User: The target is an antibiotic biosynthesis monooxygenase from Alphaproteobacteria, and the binder is a nanobody. How does the starting design sit?

Target sequence: MRAIVAYLTAKTGMEDKFKEAMTAQAKRCLANEPGCLQFDVVQDPKDPTRFVMLEVYTDDAAIKAHTDSQHFKDFRAVSAELLADRKVEVFHMVSDGKTKRS

Starting nanobody: QVQLVESGGGLVQAGGSLRLSCAASGSKYPFDGMGWYRQAPGKQREVVATSSSGGMTYYADSVKGRFTISRDNDKNTVDLQMNNLKPEDTADYYCRAIRLLPGPGGDGYWGQGTQVTVSS

Predicted complex (target, then binder):
């Protein structure tokens, strides 16, 4: 399994629009990508422009399917103008904690 | 070499309509995103509407319901239908095209702009 941590900074004044768009995209990823196991959208409580995406994929092929998907390319293209910064880091999964969410 | 050529700007009375067109050349493939931005005197350039190659759209709240973006991927064109124009819509309108890169960014291209003036 691979983990992705994406650090996304919305432009000032675009925080709510970006949150709405990113939440919709997270649902599209989970619904349309069998290899996308987790896609959580989190926001810094002290800086509303700062968002982090917490993503887990089955393998490198699943990450490639994610980045090659039309829905992801579409989202990147329309959301680019809402963002001030974007940084993506890929990690090897060392321990699978399993979610206990209902 | 990528070139973006806008057309369709002009003077119109409030309540009227204009259609802006932008043709992109110098690329074999559709851009990942195409859209329209505007800049009024003394203000920052702002997004008006964008369209992805797969048909996903974004509209600024100030233009929702009045403006419609459309694109033709085969011709590499993007149009903006502007209805029920208001004096607040007066600005220079710029075409933008985006090619996404594997990294955190993408290449962005701008047209030279076309002036839209809405008289009261």
């Amino acid at each position: 399994m691979r983990a992705i941590v994406a650090y996304l900074t919305a432009k000032t004044g675009m925080e709510d629009k970006f949150k709405e768009a990113m939440t919709a995209q997270a649902k599209r990823c989970l619904a349309n990508e069998p290899g996308c196991l987790q896609f959580d959208v989190v926001q810094d409580p002290k800086d509303p422009t700062r968002f982090v995406m917490l993503e887990v994929y089955t393998d490198d092929a699943a990450i490639k399917a994610h980045t090659d998907s039309q829905h992801f390319k579409d989202f990147r293209a329309v959301s680019a103008e809402l963002l001030a910064d974007r940084k993506v880091e890929v990690f090897h999964m060392v321990s699978d904690g399993k979610t206990k969410r209902s | 070499q990528v070139q973006l050529v806008e057309s369709g700007g002009g003077l119109v009375q409030a309540g009227g309509s204009l259609r802006l067109s932008c043709a992109a050349s110098g690329s074999k493939y559709p851009f990942d995103g195409m859209g329209w931005y505007r800049q009024a005197p003394g203000k920052q350039r702002e997004v008006v509407a964008t369209s992805s190659s797969g048909g996903m759209t974004y509209y600024a709240d100030s233009v929702k319901g009045r403006f419609t973006i459309s694109r033709d991927n085969d011709k590499n064109t993007v149009d903006l239908q502007m209805n029920n124009l208001k004096p607040e819509d007066t600005a220079d309108y710029y075409c933008r095209a985006i090619r996404l890169l594997p990294g955190p960014g993408g290449d962005g291209y701008w047209g030279q702009g076309t002036q839209v003036t809405v008289s009261s």

Expert: The structures are modeled, so every effect on binding is a prediction. Numbering runs sequentially along each chain.

The nanobody lies against a helical face. In CDR2, Ser52 and the Gly54 backbone hydrogen-bond to target Asp74, Met56 covers target Asp74, Phe75 and Val78, and Tyr58 rests on target Lys17 and Leu82. Framework Tyr37 and CDR3 Arg96 hold target Glu81, while framework Asp61 pairs with target Lys17. CDR3 Leu100 and Leu101 meet target Arg76.

User: What does Arg96→Lys do?

Expert: The mutant scores level with the starting design, which remains the baseline. Lysine keeps the salt bridge to target Glu81 but loses arginine's packing there, suggesting that the charge is what matters.

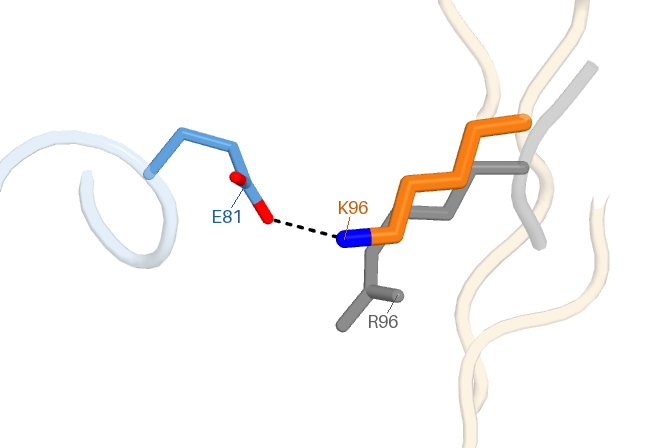
Arg96→Lys beside target Glu81, with the old side chain gray, the new one orange and target residues blue. These views use one predicted model apiece and draw its polar contacts as dashes; the text counts only contacts that most of the models share.

User: And Leu100→Phe + Pro104→Ala + Gly105→Ser in CDR3?

Expert: Predicted binding is essentially unchanged, so none is kept. Phe100 retains the packing on target Arg76 and adds Ala77. Positions 104 and 105 only graze the target beforehand, and their replacements touch it even less.

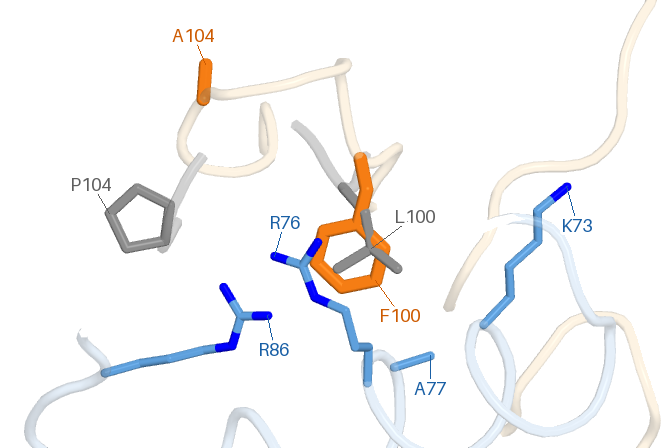
Leu100→Phe and Pro104→Ala with target Lys73, Arg76, Ala77 and Arg86.

User: What about Thr50→Ile in CDR2?

Expert: It is predicted to stabilize the complex and becomes the baseline. Threonine only brushes target Val78, whereas isoleucine packs against both Val78 and Glu81. A larger, nonpolar side chain probably fits this patch more snugly. Binder Leu100 also gains contact with target Lys73.

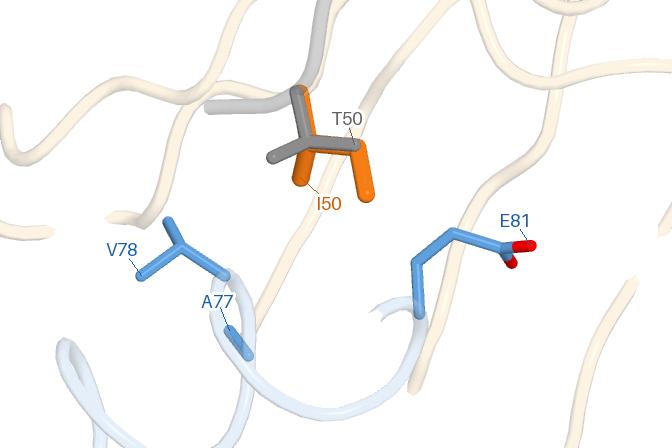
Thr50→Ile with target Ala77, Val78 and Glu81.

User: How does Ile50→Phe + Ser53→Lys + Gly105→Ser compare?

Expert: It ties with the baseline in the prediction and is set aside. Phe50 keeps target Glu81 but leaves Val78, Lys53 lacks serine's hydrogen bond to target Gln70, and Ser105 makes no lasting contact. New packing elsewhere, including binder Ile98 and Leu100 on target Ala77, may offset the losses.

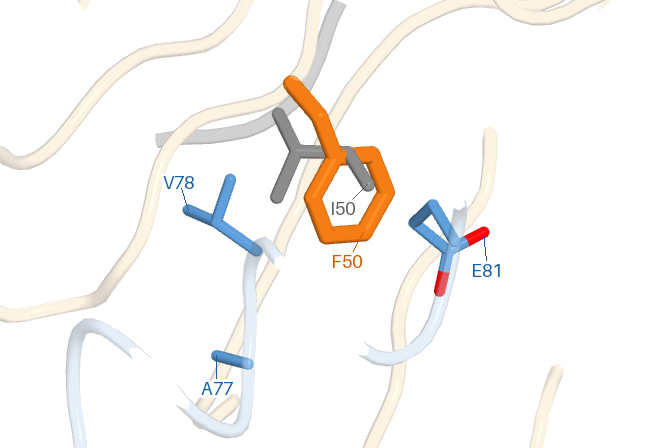
Ile50→Phe with target Ala77, Val78 and Glu81.

User: What happens with Gly103→Ser?

Expert: The mutant scores about the same, and the baseline stands. The backbone hydrogen bonds from binder Gly103 and Leu101 to target Arg76 both disappear. The contacts don't explain why this costs so little.

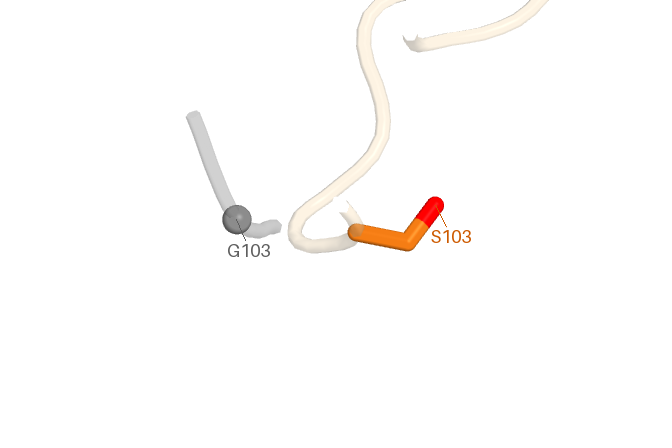
Gly103→Ser with the old binder laid onto the new pose and no target residue close enough to draw.

User: And Met56→His + Leu101→Asp?

Expert: This pair is predicted to impair binding and is dropped. His56 keeps target Asp74 but loses Phe75 and Val78, nonpolar neighbors that plausibly suit flexible methionine better. Asp101 also loses the backbone hydrogen bond to target Arg76, so either substitution could be responsible.

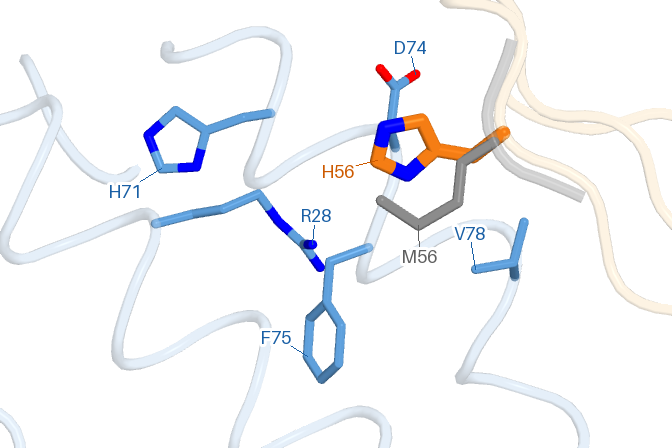
Met56→His with target Asp74, Phe75 and Val78.

User: What if the pair is Leu100→Lys + Leu101→Asp?

Expert: The prediction is a draw, leaving the baseline in place. Here Asp101 keeps the backbone hydrogen bond to target Arg76 and adds packing and a salt bridge. However, Lys100 gives up leucine's packing on target Lys73 and Arg76, perhaps repelled by their charge, and binder Gly103 loses its hydrogen bond. Gains and losses may cancel.

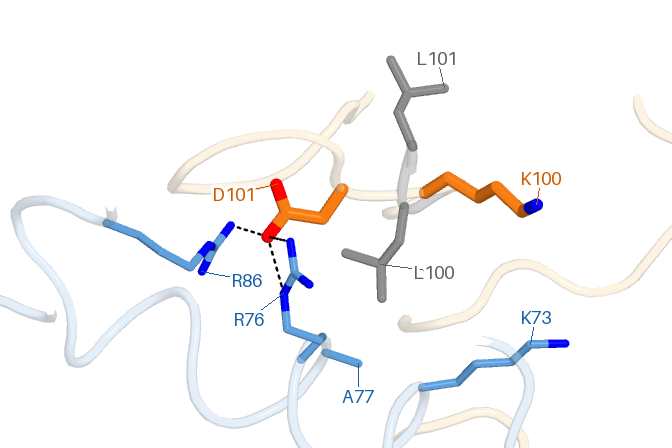
Leu100→Lys and Leu101→Asp with target Lys73, Arg76, Ala77 and Arg86.

User: How does Gly54→Tyr + Met56→Tyr fare?

Expert: It comes out far behind in the prediction and is discarded. With no reliable placement for the mutant, its contacts can't be read. In the baseline both positions lie against target Asp74, so the added rings may crowd the helix.

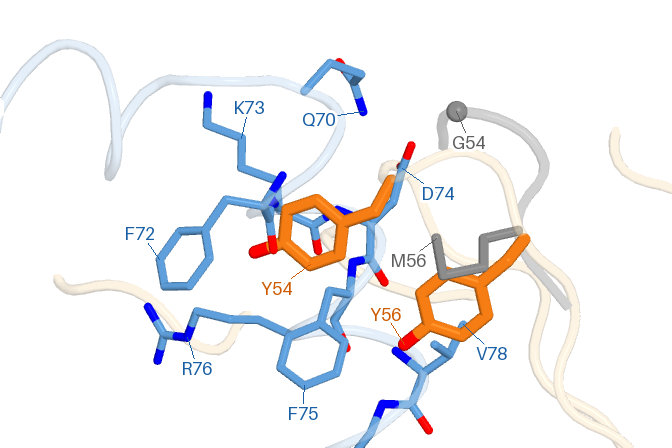
Gly54→Tyr and Met56→Tyr laid onto the earlier pose, near target Gln70, Asp74, Phe75 and Val78.

User: And Ile50→Pro + Gly54→Leu?

Expert: These are predicted to destabilize the complex severely, and neither is kept. The binding arrangement is again uncertain. Proline could distort the strand that presents Ile50 to target Val78 and Glu81, while leucine could disturb the backbone hydrogen bond to target Asp74.

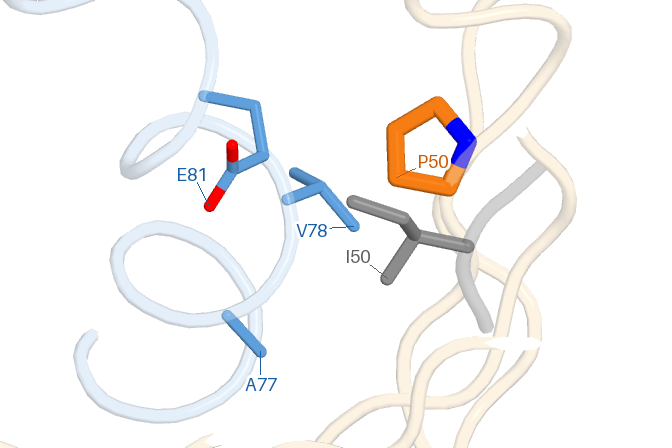
Ile50→Pro with target Ala77, Val78 and Glu81.

User: What does Ser52→Arg do?

Expert: The mutant scores far below the baseline and is dropped, with no dependable bound structure. Serine packs against target Asp74 and hydrogen-bonds to it. Although arginine complements that charge, it is probably too long for such close quarters.

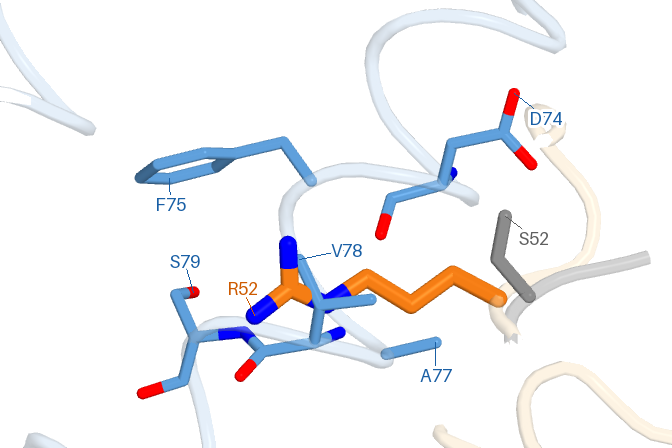
Ser52→Arg laid onto the earlier pose, near target Asp74, Phe75, Ala77 and Val78.

User: What about Gly54→His alone?

Expert: It is predicted to impair binding, so glycine stays. Histidine packs on target Gln70 and hydrogen-bonds to it, but the backbone bond to target Asp74 goes, as does binder Ser53's bond to Gln70. Every mutant replacing Gly54 has fallen behind, suggesting that the loop needs glycine's small size or backbone freedom.

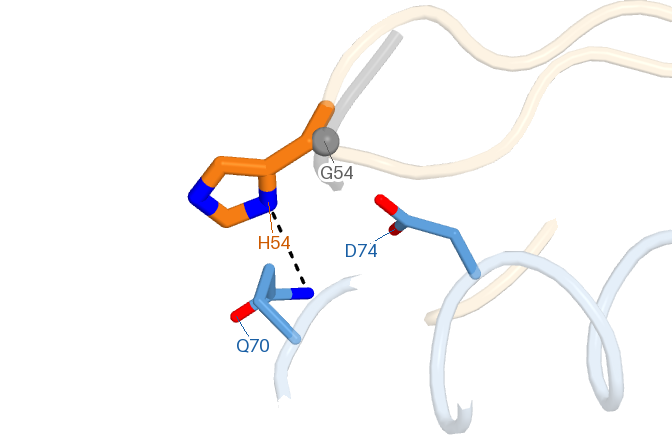
Gly54→His with target Gln70 and Asp74.

User: And Tyr58→Phe + Pro102→Tyr?

Expert: Predicted binding holds steady, and the baseline is retained. Phe58 still packs on target Leu82 and adds Lys17, so the hydroxyl looks dispensable. Tyr102 loses proline's faint contact with target Arg76, and binder Gly103 no longer hydrogen-bonds to that arginine.

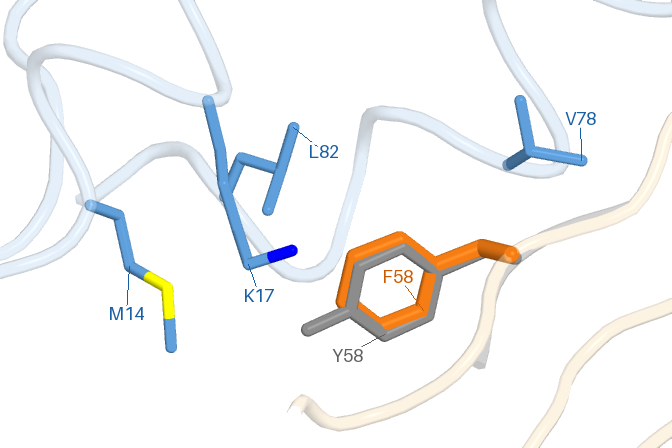
Tyr58→Phe with target Met14, Lys17, Val78 and Leu82.

User: What comes of Gly105→Glu?

Expert: It makes no appreciable difference to the prediction and is not kept. Glycine only skims target Arg76, and glutamate forms no stable contact despite its opposite charge.

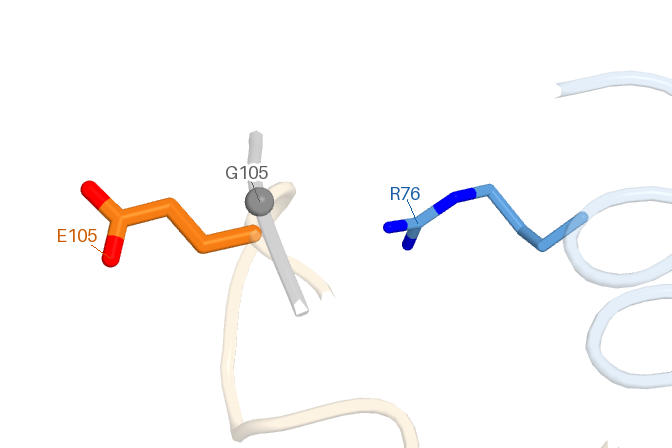
Gly105→Glu near target Arg76.

User: How about Ser53→Leu + Pro104→Tyr?

Expert: The pair comes out ahead in the prediction and becomes the baseline. Where proline hardly reaches the target, Tyr104 packs on its helical Thr67 and Phe72 and on strand residue Val88. The tyrosine's backbone also hydrogen-bonds to target Arg76 and Arg86. Meanwhile, Leu53 loses the bond to target Gln70, and binder Leu101 loses its bond to Arg76. Burying the ring is the likeliest source of the gain, though neither substitution is tested alone.

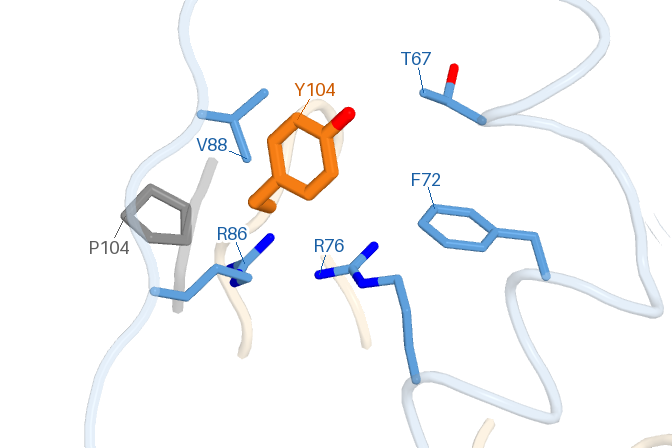
Pro104→Tyr with target Thr67, Phe72, Arg76, Arg86 and Val88.

User: What does Leu100→Gln do?

Expert: It scores below the new baseline, so leucine stays. Glutamine still packs on target Lys73 and Arg76 and even adds a hydrogen bond to the Lys73 backbone, so the contacts don't explain the loss. Leucine may better suit the nonpolar stems of those side chains, although Lys100 shows no net penalty when paired with Asp101.

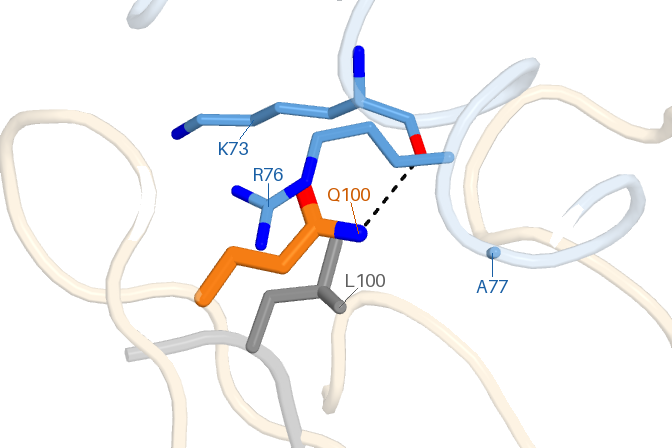
Leu100→Gln with target Lys73, Arg76 and Ala77.

User: And Lys28→Ile + Leu101→Thr + Gly106→Tyr?

Expert: Together they are predicted to improve binding, and all are carried forward. Tyr106 packs on target Ala80, where glycine has no lasting contact, and Thr101 restores a backbone hydrogen bond to target Arg76. CDR1 position 28 has no steady contact before or after. Binder Ile98 gains packing on target Ala77, while binder Gly103 and Tyr104 lose their bonds to Arg76. The added packing may help, but no single substitution can be credited.

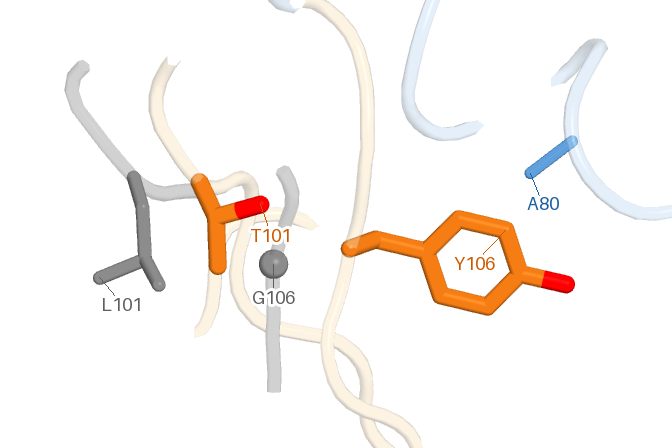
Gly106→Tyr and Leu101→Thr, with target Ala80.

User: Which design is best overall?

Expert: That last mutant scores far above the start and has a confidently modeled interface. It carries Lys28→Ile + Thr50→Ile + Ser53→Leu + Leu101→Thr + Pro104→Tyr + Gly106→Tyr.

Final nanobody: QVQLVESGGGLVQAGGSLRLSCAASGSIYPFDGMGWYRQAPGKQREVVAISSLGGMTYYADSVKGRFTISRDNDKNTVDLQMNNLKPEDTADYYCRAIRLTPGYGYDGYWGQGTQVTVSS

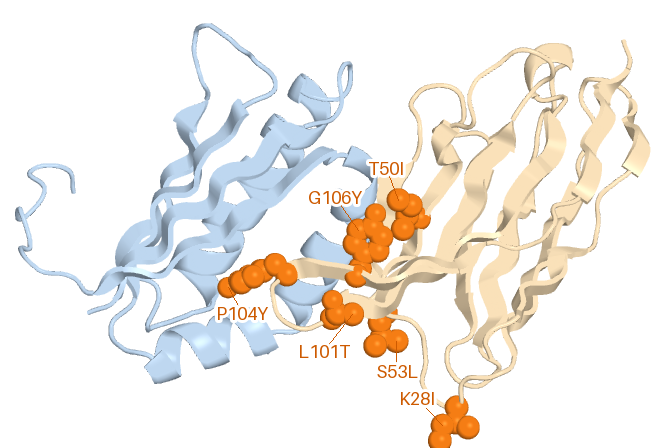
The final complex, with the target pale blue, the binder pale orange and side chains that differ from the start shown as orange spheres.

User: So what does this target want from a binder?

Expert: The predictions favor a close-fitting CDR2, with small Ser52 and Gly54 hydrogen-bonding to target Asp74. Beside them, nonpolar Ile50 and Met56 and an aromatic ring at 58 cover the patch around target Val78. Target Glu81 takes binder Tyr37 and a positive charge at 96, while target Lys17 pairs with binder Asp61.

In CDR3, the favored design puts Leu100 on target Lys73 and Arg76, with backbone hydrogen bonds from Thr101 and Gly105 to Arg76. Tyr104 reaches target Thr67, Phe72 and Val88, and Tyr106 covers target Ala80, though both arrive alongside other substitutions.

The predictions argue against bulk at binder positions 52 and 54 and against glutamine at 100. Proline at 50 and rings at 56 are suspect, but appear only in combinations. An extra hydrogen bond or salt bridge is not enough by itself, since the predicted gains here all come with added nonpolar packing around an intact hold on target Asp74.